Engineer: How does a nanobody grip a site where a proline-rich loop runs alongside helices that mix greasy leucines with histidines and charged glutamates? It has to cover nonpolar surface without stranding the polar groups. The target is an aryl carrier-like protein from Klugiella xanthotipulae.

Target sequence: MIFTPDSPPPTAAEARELIVHLAERYVPGVRELPGSTDLADHGLGSIELMSLTSQLRAHGCDLTFIDLIDAPSIEAWVALLTRGAVT

Starting nanobody: QVQLVESGGGLVQAGGSLRLSCAASGFESDILNRAWYRQAPGKEREWVAAILTFIDMTKYADSVKGRFTISRDNAKNTVYLQMNSLKPEDTAVYYCYVNDYGQYWGQGTQVTVSA

Predicted starting complex, target first:
């Protein structure tokens, strides 16, 4: 996913690739897990989520720590990142 | 101090090729999101291409797809834009861009494509 000024919005596939790339340093093998997997059960705690939030924001994603912890799954985070892209 | 330096611009005939470079320095973290923009005289700046440098995910504007290729050399903290089959419509100042906890722009390199 590439959040740059005036670029096209990300697709779900692009958002997923970014999220998985960032998350796999904390959850090895996350790419192979079902998208609905609760990542808190796989070692993704508050410190990891704060770091992940910061990294997503550095890529231009407009989201917060609360957004991520509310439903900590790849599927939910893809939905967050793409909710402004379908219009 | 953060700097982005473009190079490789110049004058070329239509159908020709150029390779632009953008070297980055002074960033404290790995630069993950890099892009090229261009601005023709009297026009708004437009996005051209982007790369996520660790996974080589690339994206291109429709107007350049198939002709331009963005690539990276992470050891040099540099991205490239290979521009092939150039058209007069590609004439612009080309800017590199970094998003690394903020937006950073280079000063630009001129590309001129003559008919």
């Amino acid at each position: 996913m590439i959040f740059t000024p005036d670029s096209p919005p990300p697709t779900a596939a692009e958002a997923r690739e970014l999220i998985v790339h960032l998350a796999e340093r904390y959850v090895p093998g996350v790419r192979e897990l079902p998208g609905s997997t609760d990542l808190a059960d796989h070692g993704l705690g508050s410190i990891e989520l704060m770091s992940l939030t910061s990294q997503l924001r550095a890529h231009g994603c407009d989201l917060t720590f609360i957004d991520l912890i509310d439903a900590p799954s790849i599927e939910a985070w893809v939905a967050l990142l793409t909710r402004g892209a379908v219009t | 101090q953060v700097q982005l330096v473009e190079s490789g611009g110049g004058l070329v005939q239509a159908g020709g090729s150029l390779r632009l470079s953008c070297a980055a320095s002074g960033f404290e973290s790995d630069i993950l999101n890099r892009a090229w923009y261009r601005q023709a005289p009297g026009k708004e700046r437009e996005w051209v291409a982007a790369i996520l440098t660790f996974i080589d995910m690339t994206k291109y504007a429709d107007s350049v797809k198939g002709r331009f290729t963005i690539s990276r050399d992470n050891a040099k903290n540099t991205v490239y834009l290979q521009m092939n089959s150039l058209k007069p419509e590609d004439t612009a100042v080309y800017y590199c861009y970094v998003n690394d906890y903020g937006q950073y722009w280079g000063q630009g390199t001129q590309v001129t494509v003559s008919a």

Analyst: The structures and binding effects discussed here may be plausible, but they are computed, not measured. Numbering is sequential along each chain and follows no antibody scheme. The starting nanobody has no reliable placement on the target, so its contacts are unknown.

Engineer: Trial 1 makes the substitution Y97R in the binder's CDR3. What happens?

Analyst: It ranks lower, and the pose stays uncertain. An aromatic ring may suit this position better than a flexible cation, but there are no contacts to confirm that.

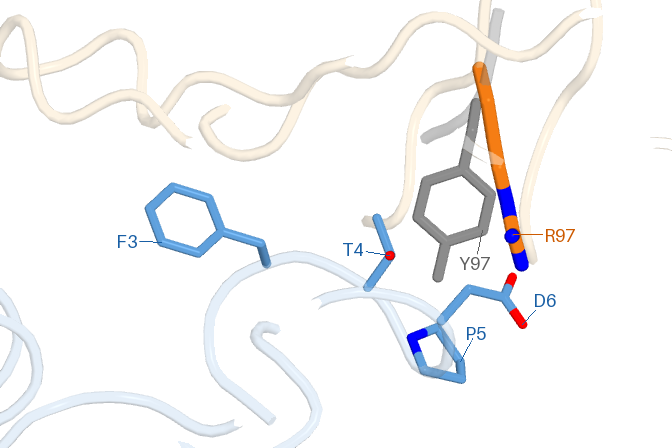
Y97R near target F3, T4, P5 and D6, with the old side chain gray, the new one orange and target residues blue. In every panel, a dashed line is a polar contact in that particular model; a bond that most other predictions lack is treated as absent in the text.

Engineer: Trial 2 returns to the start and combines K59W in CDR2 with Y97A.

Analyst: Predicted binding is reduced. One substitution removes a charge and the other a ring, and without a dependable pose neither can be singled out.

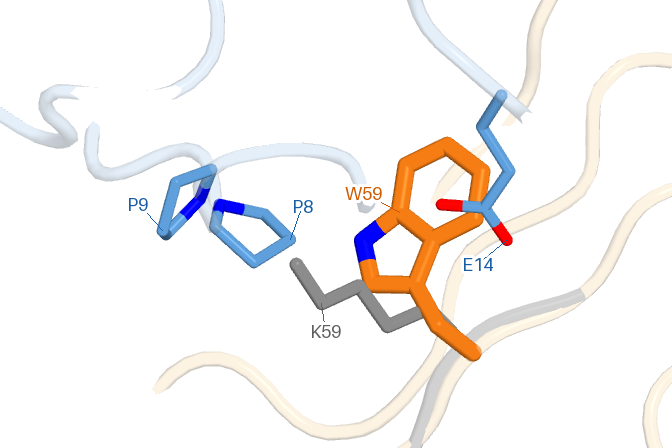
K59W near target P8, P9 and E14, with the old binder laid onto the new pose.

Engineer: What about trial 3, with L32R in CDR1 and F54Y in CDR2?

Analyst: Predicted binding is essentially unchanged. The added charge and hydroxyl leave the placement unresolved, and the starting design remains the parent sequence.

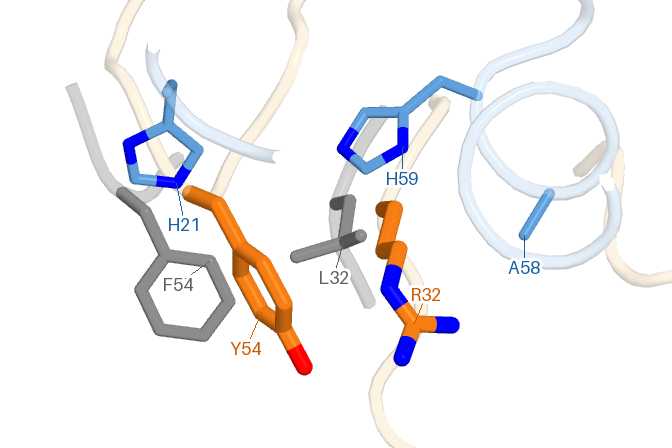
L32R and F54Y near target H21, A58 and H59.

Engineer: Trial 4 pairs L32Y with I55M in CDR2.

Analyst: It ranks about level with the parent sequence and is not kept. A ring at 32 and an unbranched chain at 55 give no clearer pose.

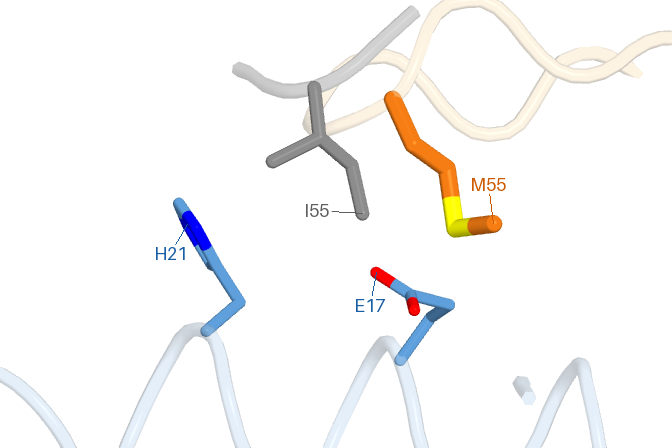
I55M near target E17 and H21.

Engineer: Trial 5 changes CDR2 twice, with L52Y and K59I.

Analyst: The pair is computed to be unfavorable. Either the extra bulk or the lost charge could matter, but the docking is too uncertain to say.

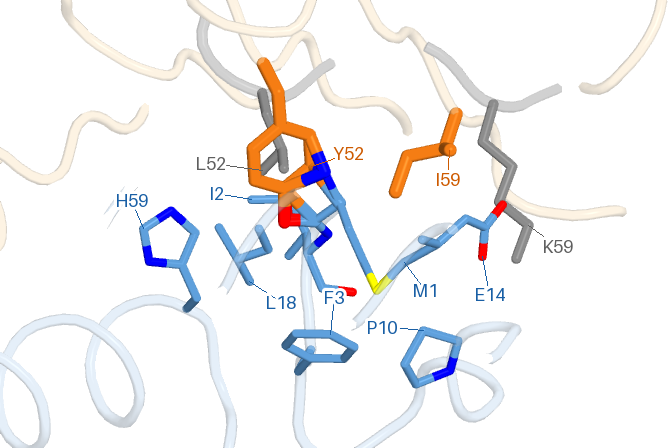
K59I and L52Y near target F3, P10, E14, L18 and H59.

Engineer: Trial 6 enlarges two side chains, with A35L in CDR1 and N99H in CDR3.

Analyst: Predicted affinity falls. There is still no trustworthy pose to explain why.

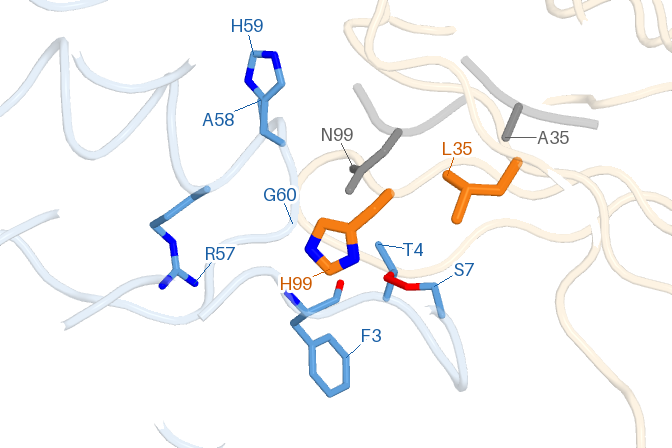
N99H and A35L near target F3, T4, A58 and H59.

Engineer: And trial 7, N33Y in CDR1 with Q103K toward the end of CDR3?

Analyst: That ranks lower too. The ring and added positive charge bring no settled placement, so the parent sequence stands.

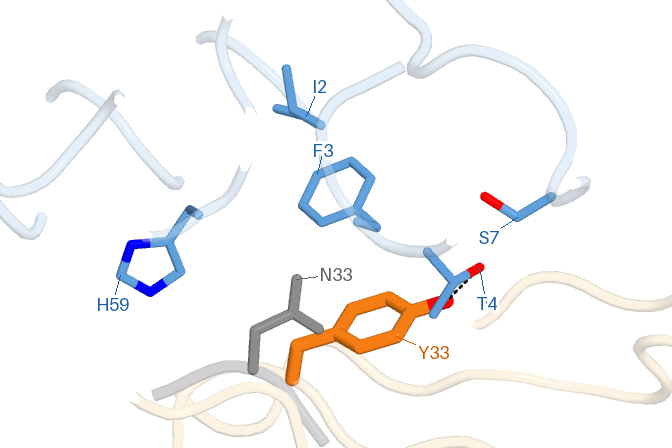
N33Y near target F3, T4 and H59.

Engineer: Trial 8 makes N33E and F54I, where neither old residue has known contacts.

Analyst: Predicted binding is improved, and this becomes the parent sequence. A credible pose appears, with binder E33 against target T4 in the loop and binder I54 against target H21 on a helix. A compact branched chain may fit that helix better than a phenyl ring, although the two substitutions cannot be credited separately.

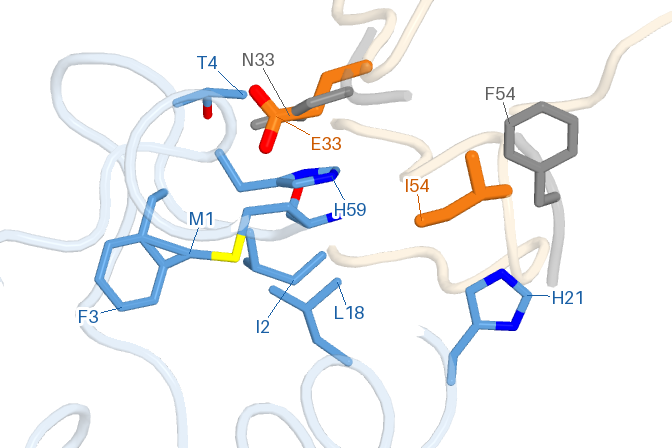
N33E and F54I near target T4, L18, H21 and H59.

Engineer: Trial 9 makes E33D and N99Y. Binder E33 touches target T4, and binder N99 hydrogen-bonds to the backbone of target A58.

Analyst: Predicted affinity falls, and the pose becomes unreliable. Aspartate keeps the charge but has less reach, while tyrosine probably cannot put a donor where the small amide does. Either could be responsible.

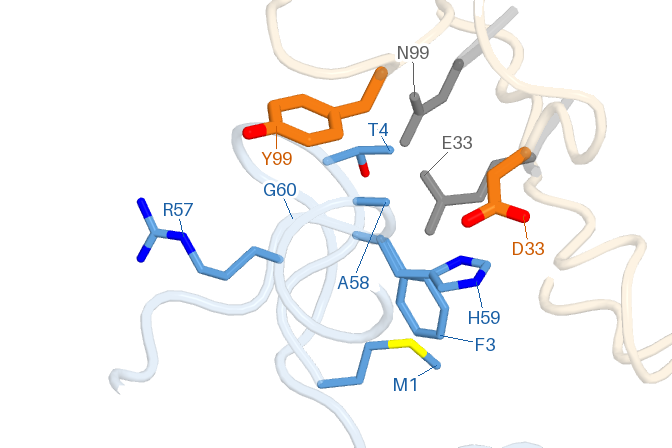
E33D and N99Y near target T4, A58 and H59.

Engineer: Trial 10 tries E33Y and L52Y. In the parent sequence, E33 meets target T4, and L52 lies against target L18 and H59.

Analyst: This is computed to be unfavorable, with no dependable placement. Two large rings may crowd the space between the target's loop and helices.

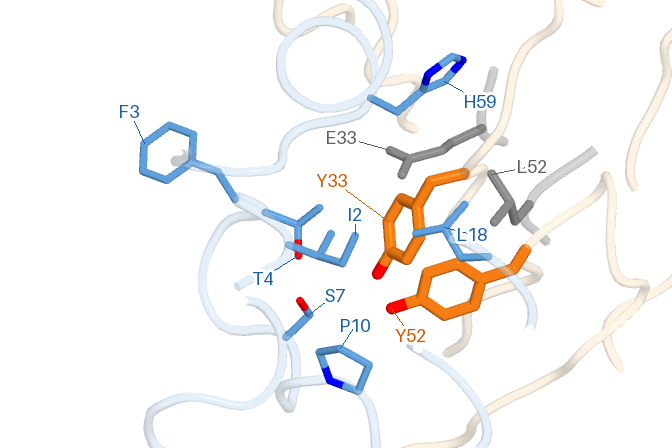
E33Y and L52Y near target F3, T4, L18 and H59.

Engineer: Trial 11 combines L52Y with N99R, replacing the leucine beside target L18 and H59 and the amide bonded to target A58.

Analyst: It ranks far lower, and the pose is lost. Both replacements are larger, so crowding or a broken backbone hydrogen bond could contribute.

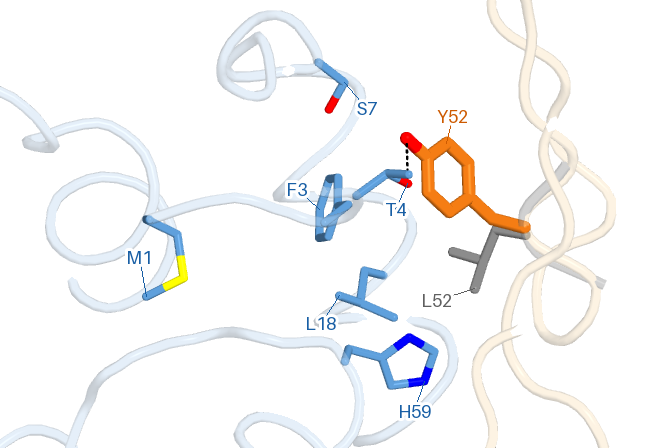
L52Y near target F3, L18 and H59.

Engineer: Trial 12 makes K59P and N99S. Binder K59 forms a salt bridge with target E14 and hydrogen-bonds to the backbone of target P8 and P9, while N99 bonds to target A58.

Analyst: Predicted binding is greatly reduced, and the binder has no convincing placement. Proline offers neither charge nor a donor, and serine may be too short. The pair plausibly releases polar anchors on both sides of the site.

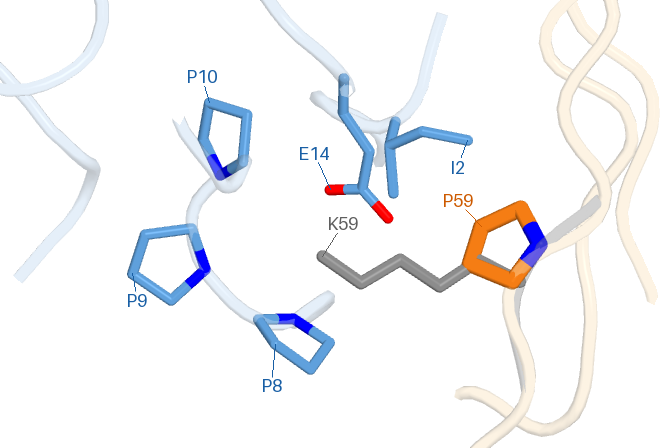
K59P near target P8, P9 and E14, with the variant laid onto the earlier design's pose.

Engineer: Trial 13 is L52V alone, shortening the side chain that touches target L18 and H59.

Analyst: Predicted affinity rises, and V52 is carried forward. It now rests against target F3, while binder I54 gains contact with target L22. Removing one carbon seems to let CDR2 settle more closely onto the helix while keeping a nonpolar contact at 52.

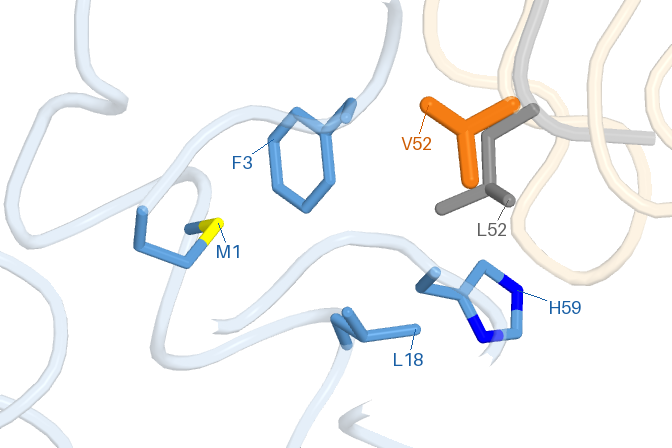
L52V near target F3, L18 and H59.

Engineer: Trial 14 makes V52G and N99L, at the contacts with target F3 and the backbone of target A58 respectively.

Analyst: The pair is computed to be strongly unfavorable, and the placement becomes uncertain. Glycine leaves no side chain to cover F3. Leucine is close to asparagine in size, but its side chain cannot hydrogen-bond. Both losses are plausible causes.

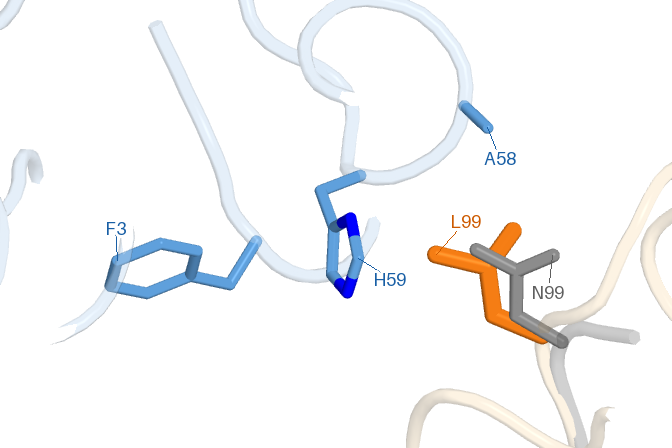
N99L near target F3, A58 and H59, with the variant laid onto the earlier design's pose.

Engineer: Trial 15 tests L32R by itself. Binder L32 sits against target A58 and H59.

Analyst: It ranks lower. R32 keeps A58 but loses H59. Elsewhere, binder I54 leaves target L22, binder M57 leaves target F3, and binder N99 loses its hydrogen bond. The broad guanidinium group may shift the whole binder slightly in this parent sequence.

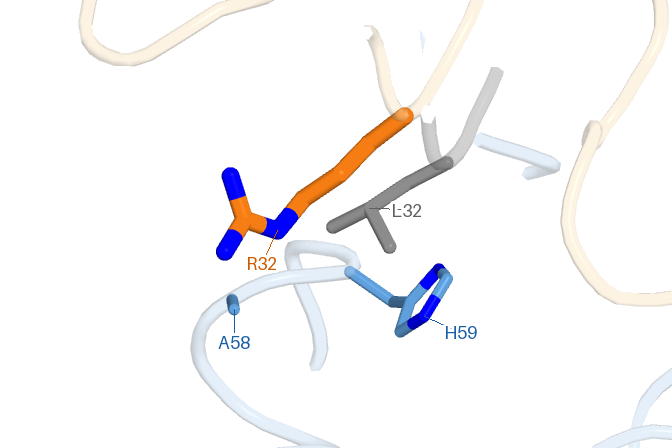
L32R near target A58 and H59.

Engineer: Trial 16 makes L32K and, in CDR2, A50L. L32 contacts target A58 and H59, whereas A50 only grazes target T4.

Analyst: This is computed to be favorable and becomes the parent sequence. K32 keeps both contacts, and L50 lies against target F3 and T4. Binder E33 gains a hydrogen bond to target H59, and binder A35 meets T4. In the binder's framework, Y37 gains a hydrogen bond to T4 as W47 loses one. Leucine probably fills a gap beside the loop, though lysine's share of the gain is not isolated.

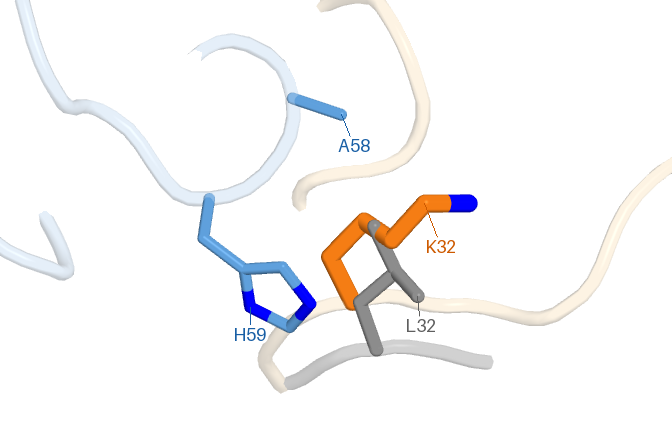
L32K near target A58 and H59.

Engineer: Trial 17 pairs K32R with I54M. K32 touches target A58 and H59, and I54 is nestled among target L18, H21, L22 and H59.

Analyst: Predicted binding is reduced. R32 retains both partners, but M54 keeps only H21 and L22. That suggests a branched chain fills this patch better, although arginine may also carry a cost.

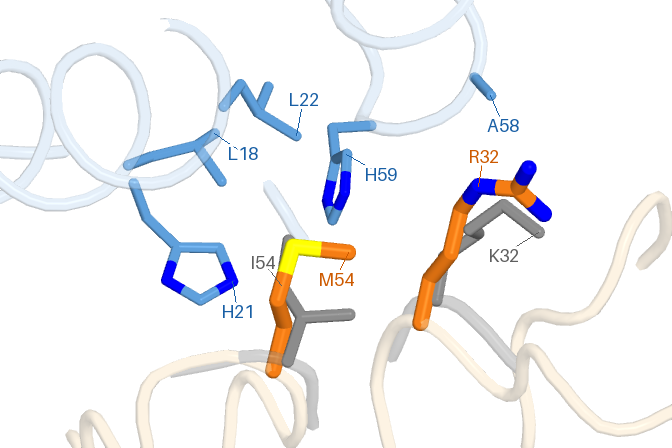
I54M and K32R near target L18, H21, L22, A58 and H59.

Engineer: Trial 18 makes K59Y and, in CDR3, Y101W. Binder K59 lies along target P8 and pairs with target E14, while Y101 touches target A58.

Analyst: Predicted affinity falls sharply, leaving no reliable pose. Tyrosine cannot form the salt bridge, and the larger indole may fit poorly beside A58. Their effects are not separated.

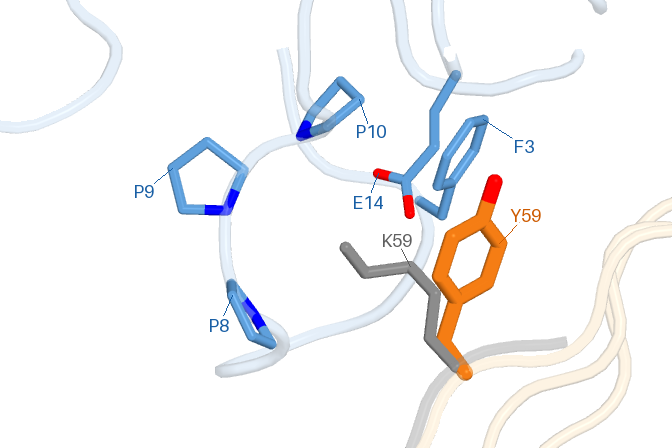
K59Y near target P8, P9 and E14, with the variant laid onto the earlier design's pose.

Engineer: Trial 19 makes I54L and K59R. I54 contacts target L18, H21, L22 and H59, and K59 contacts target P8 and E14.

Analyst: It ranks lower. R59 preserves the salt bridge and adds hydrogen bonds to the backbone of target P8 and P9, but L54 loses L18 and H59. Binder E33 also loses its bond to target H59, and binder A35 leaves target T4. The new bonds apparently do not make up for the looser fit.

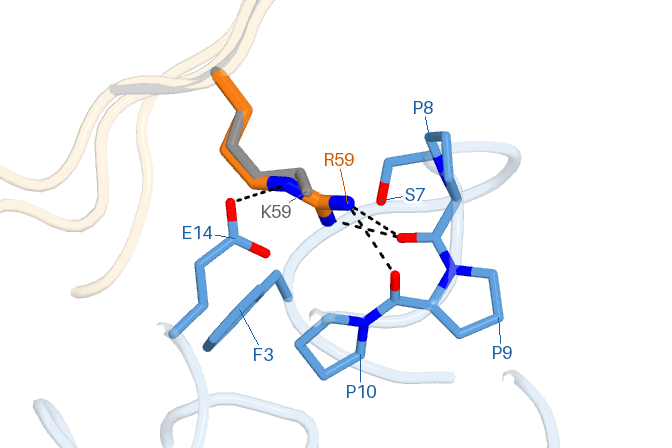
K59R near target P8, P9 and E14.

Engineer: Which design is best overall?

Analyst: The one from trial 16, carrying L32K, N33E, A50L, L52V and F54I. It ranks far higher than the start, with moderate confidence in its predicted interface.

Final sequence: QVQLVESGGGLVQAGGSLRLSCAASGFESDIKERAWYRQAPGKEREWVALIVTIIDMTKYADSVKGRFTISRDNAKNTVYLQMNSLKPEDTAVYYCYVNDYGQYWGQGTQVTVSA

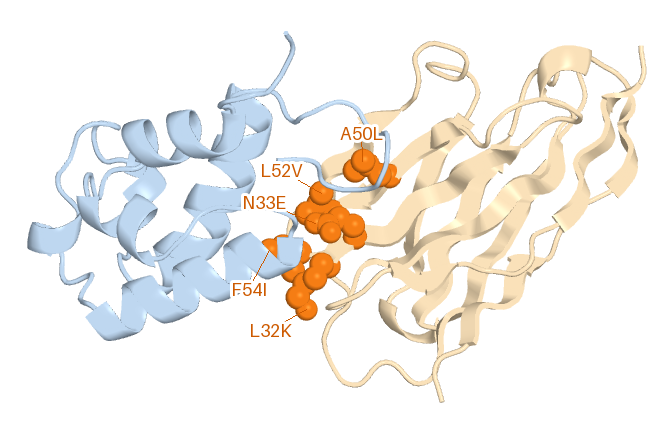
The whole final complex, with the target pale blue, the binder pale orange and side chains that differ from the start as orange spheres.

Engineer: So what does this target want from a binder?

Analyst: The predictions favor a closely fitted nonpolar CDR2. Isoleucine at binder position 54 covers target L18, H21, L22 and H59, with binder I55 beside it on the same helix. A small branched valine at 52, leucine at 50 and methionine at 57 surround target F3. The binder's aromatic Y37, W47 and Y97 line the target loop between T4 and P8.

Around that core, they favor polar side chains of the right reach: binder K59 for the salt bridge to target E14, E33 for the hydrogen bond to target H59, and N99 for the backbone of target A58. Binder K32 and Y101 also rest against A58.

They argue against arginine at 32 or 97 and, less directly, against tyrosine or glycine at 52, tyrosine at 33, leucine or methionine at 54, and replacing K59 or N99. Those latter cautions come from paired substitutions, so the individual costs remain uncertain. Shape appears to matter as much as chemical class, since even conservative exchanges alter the modelled fit.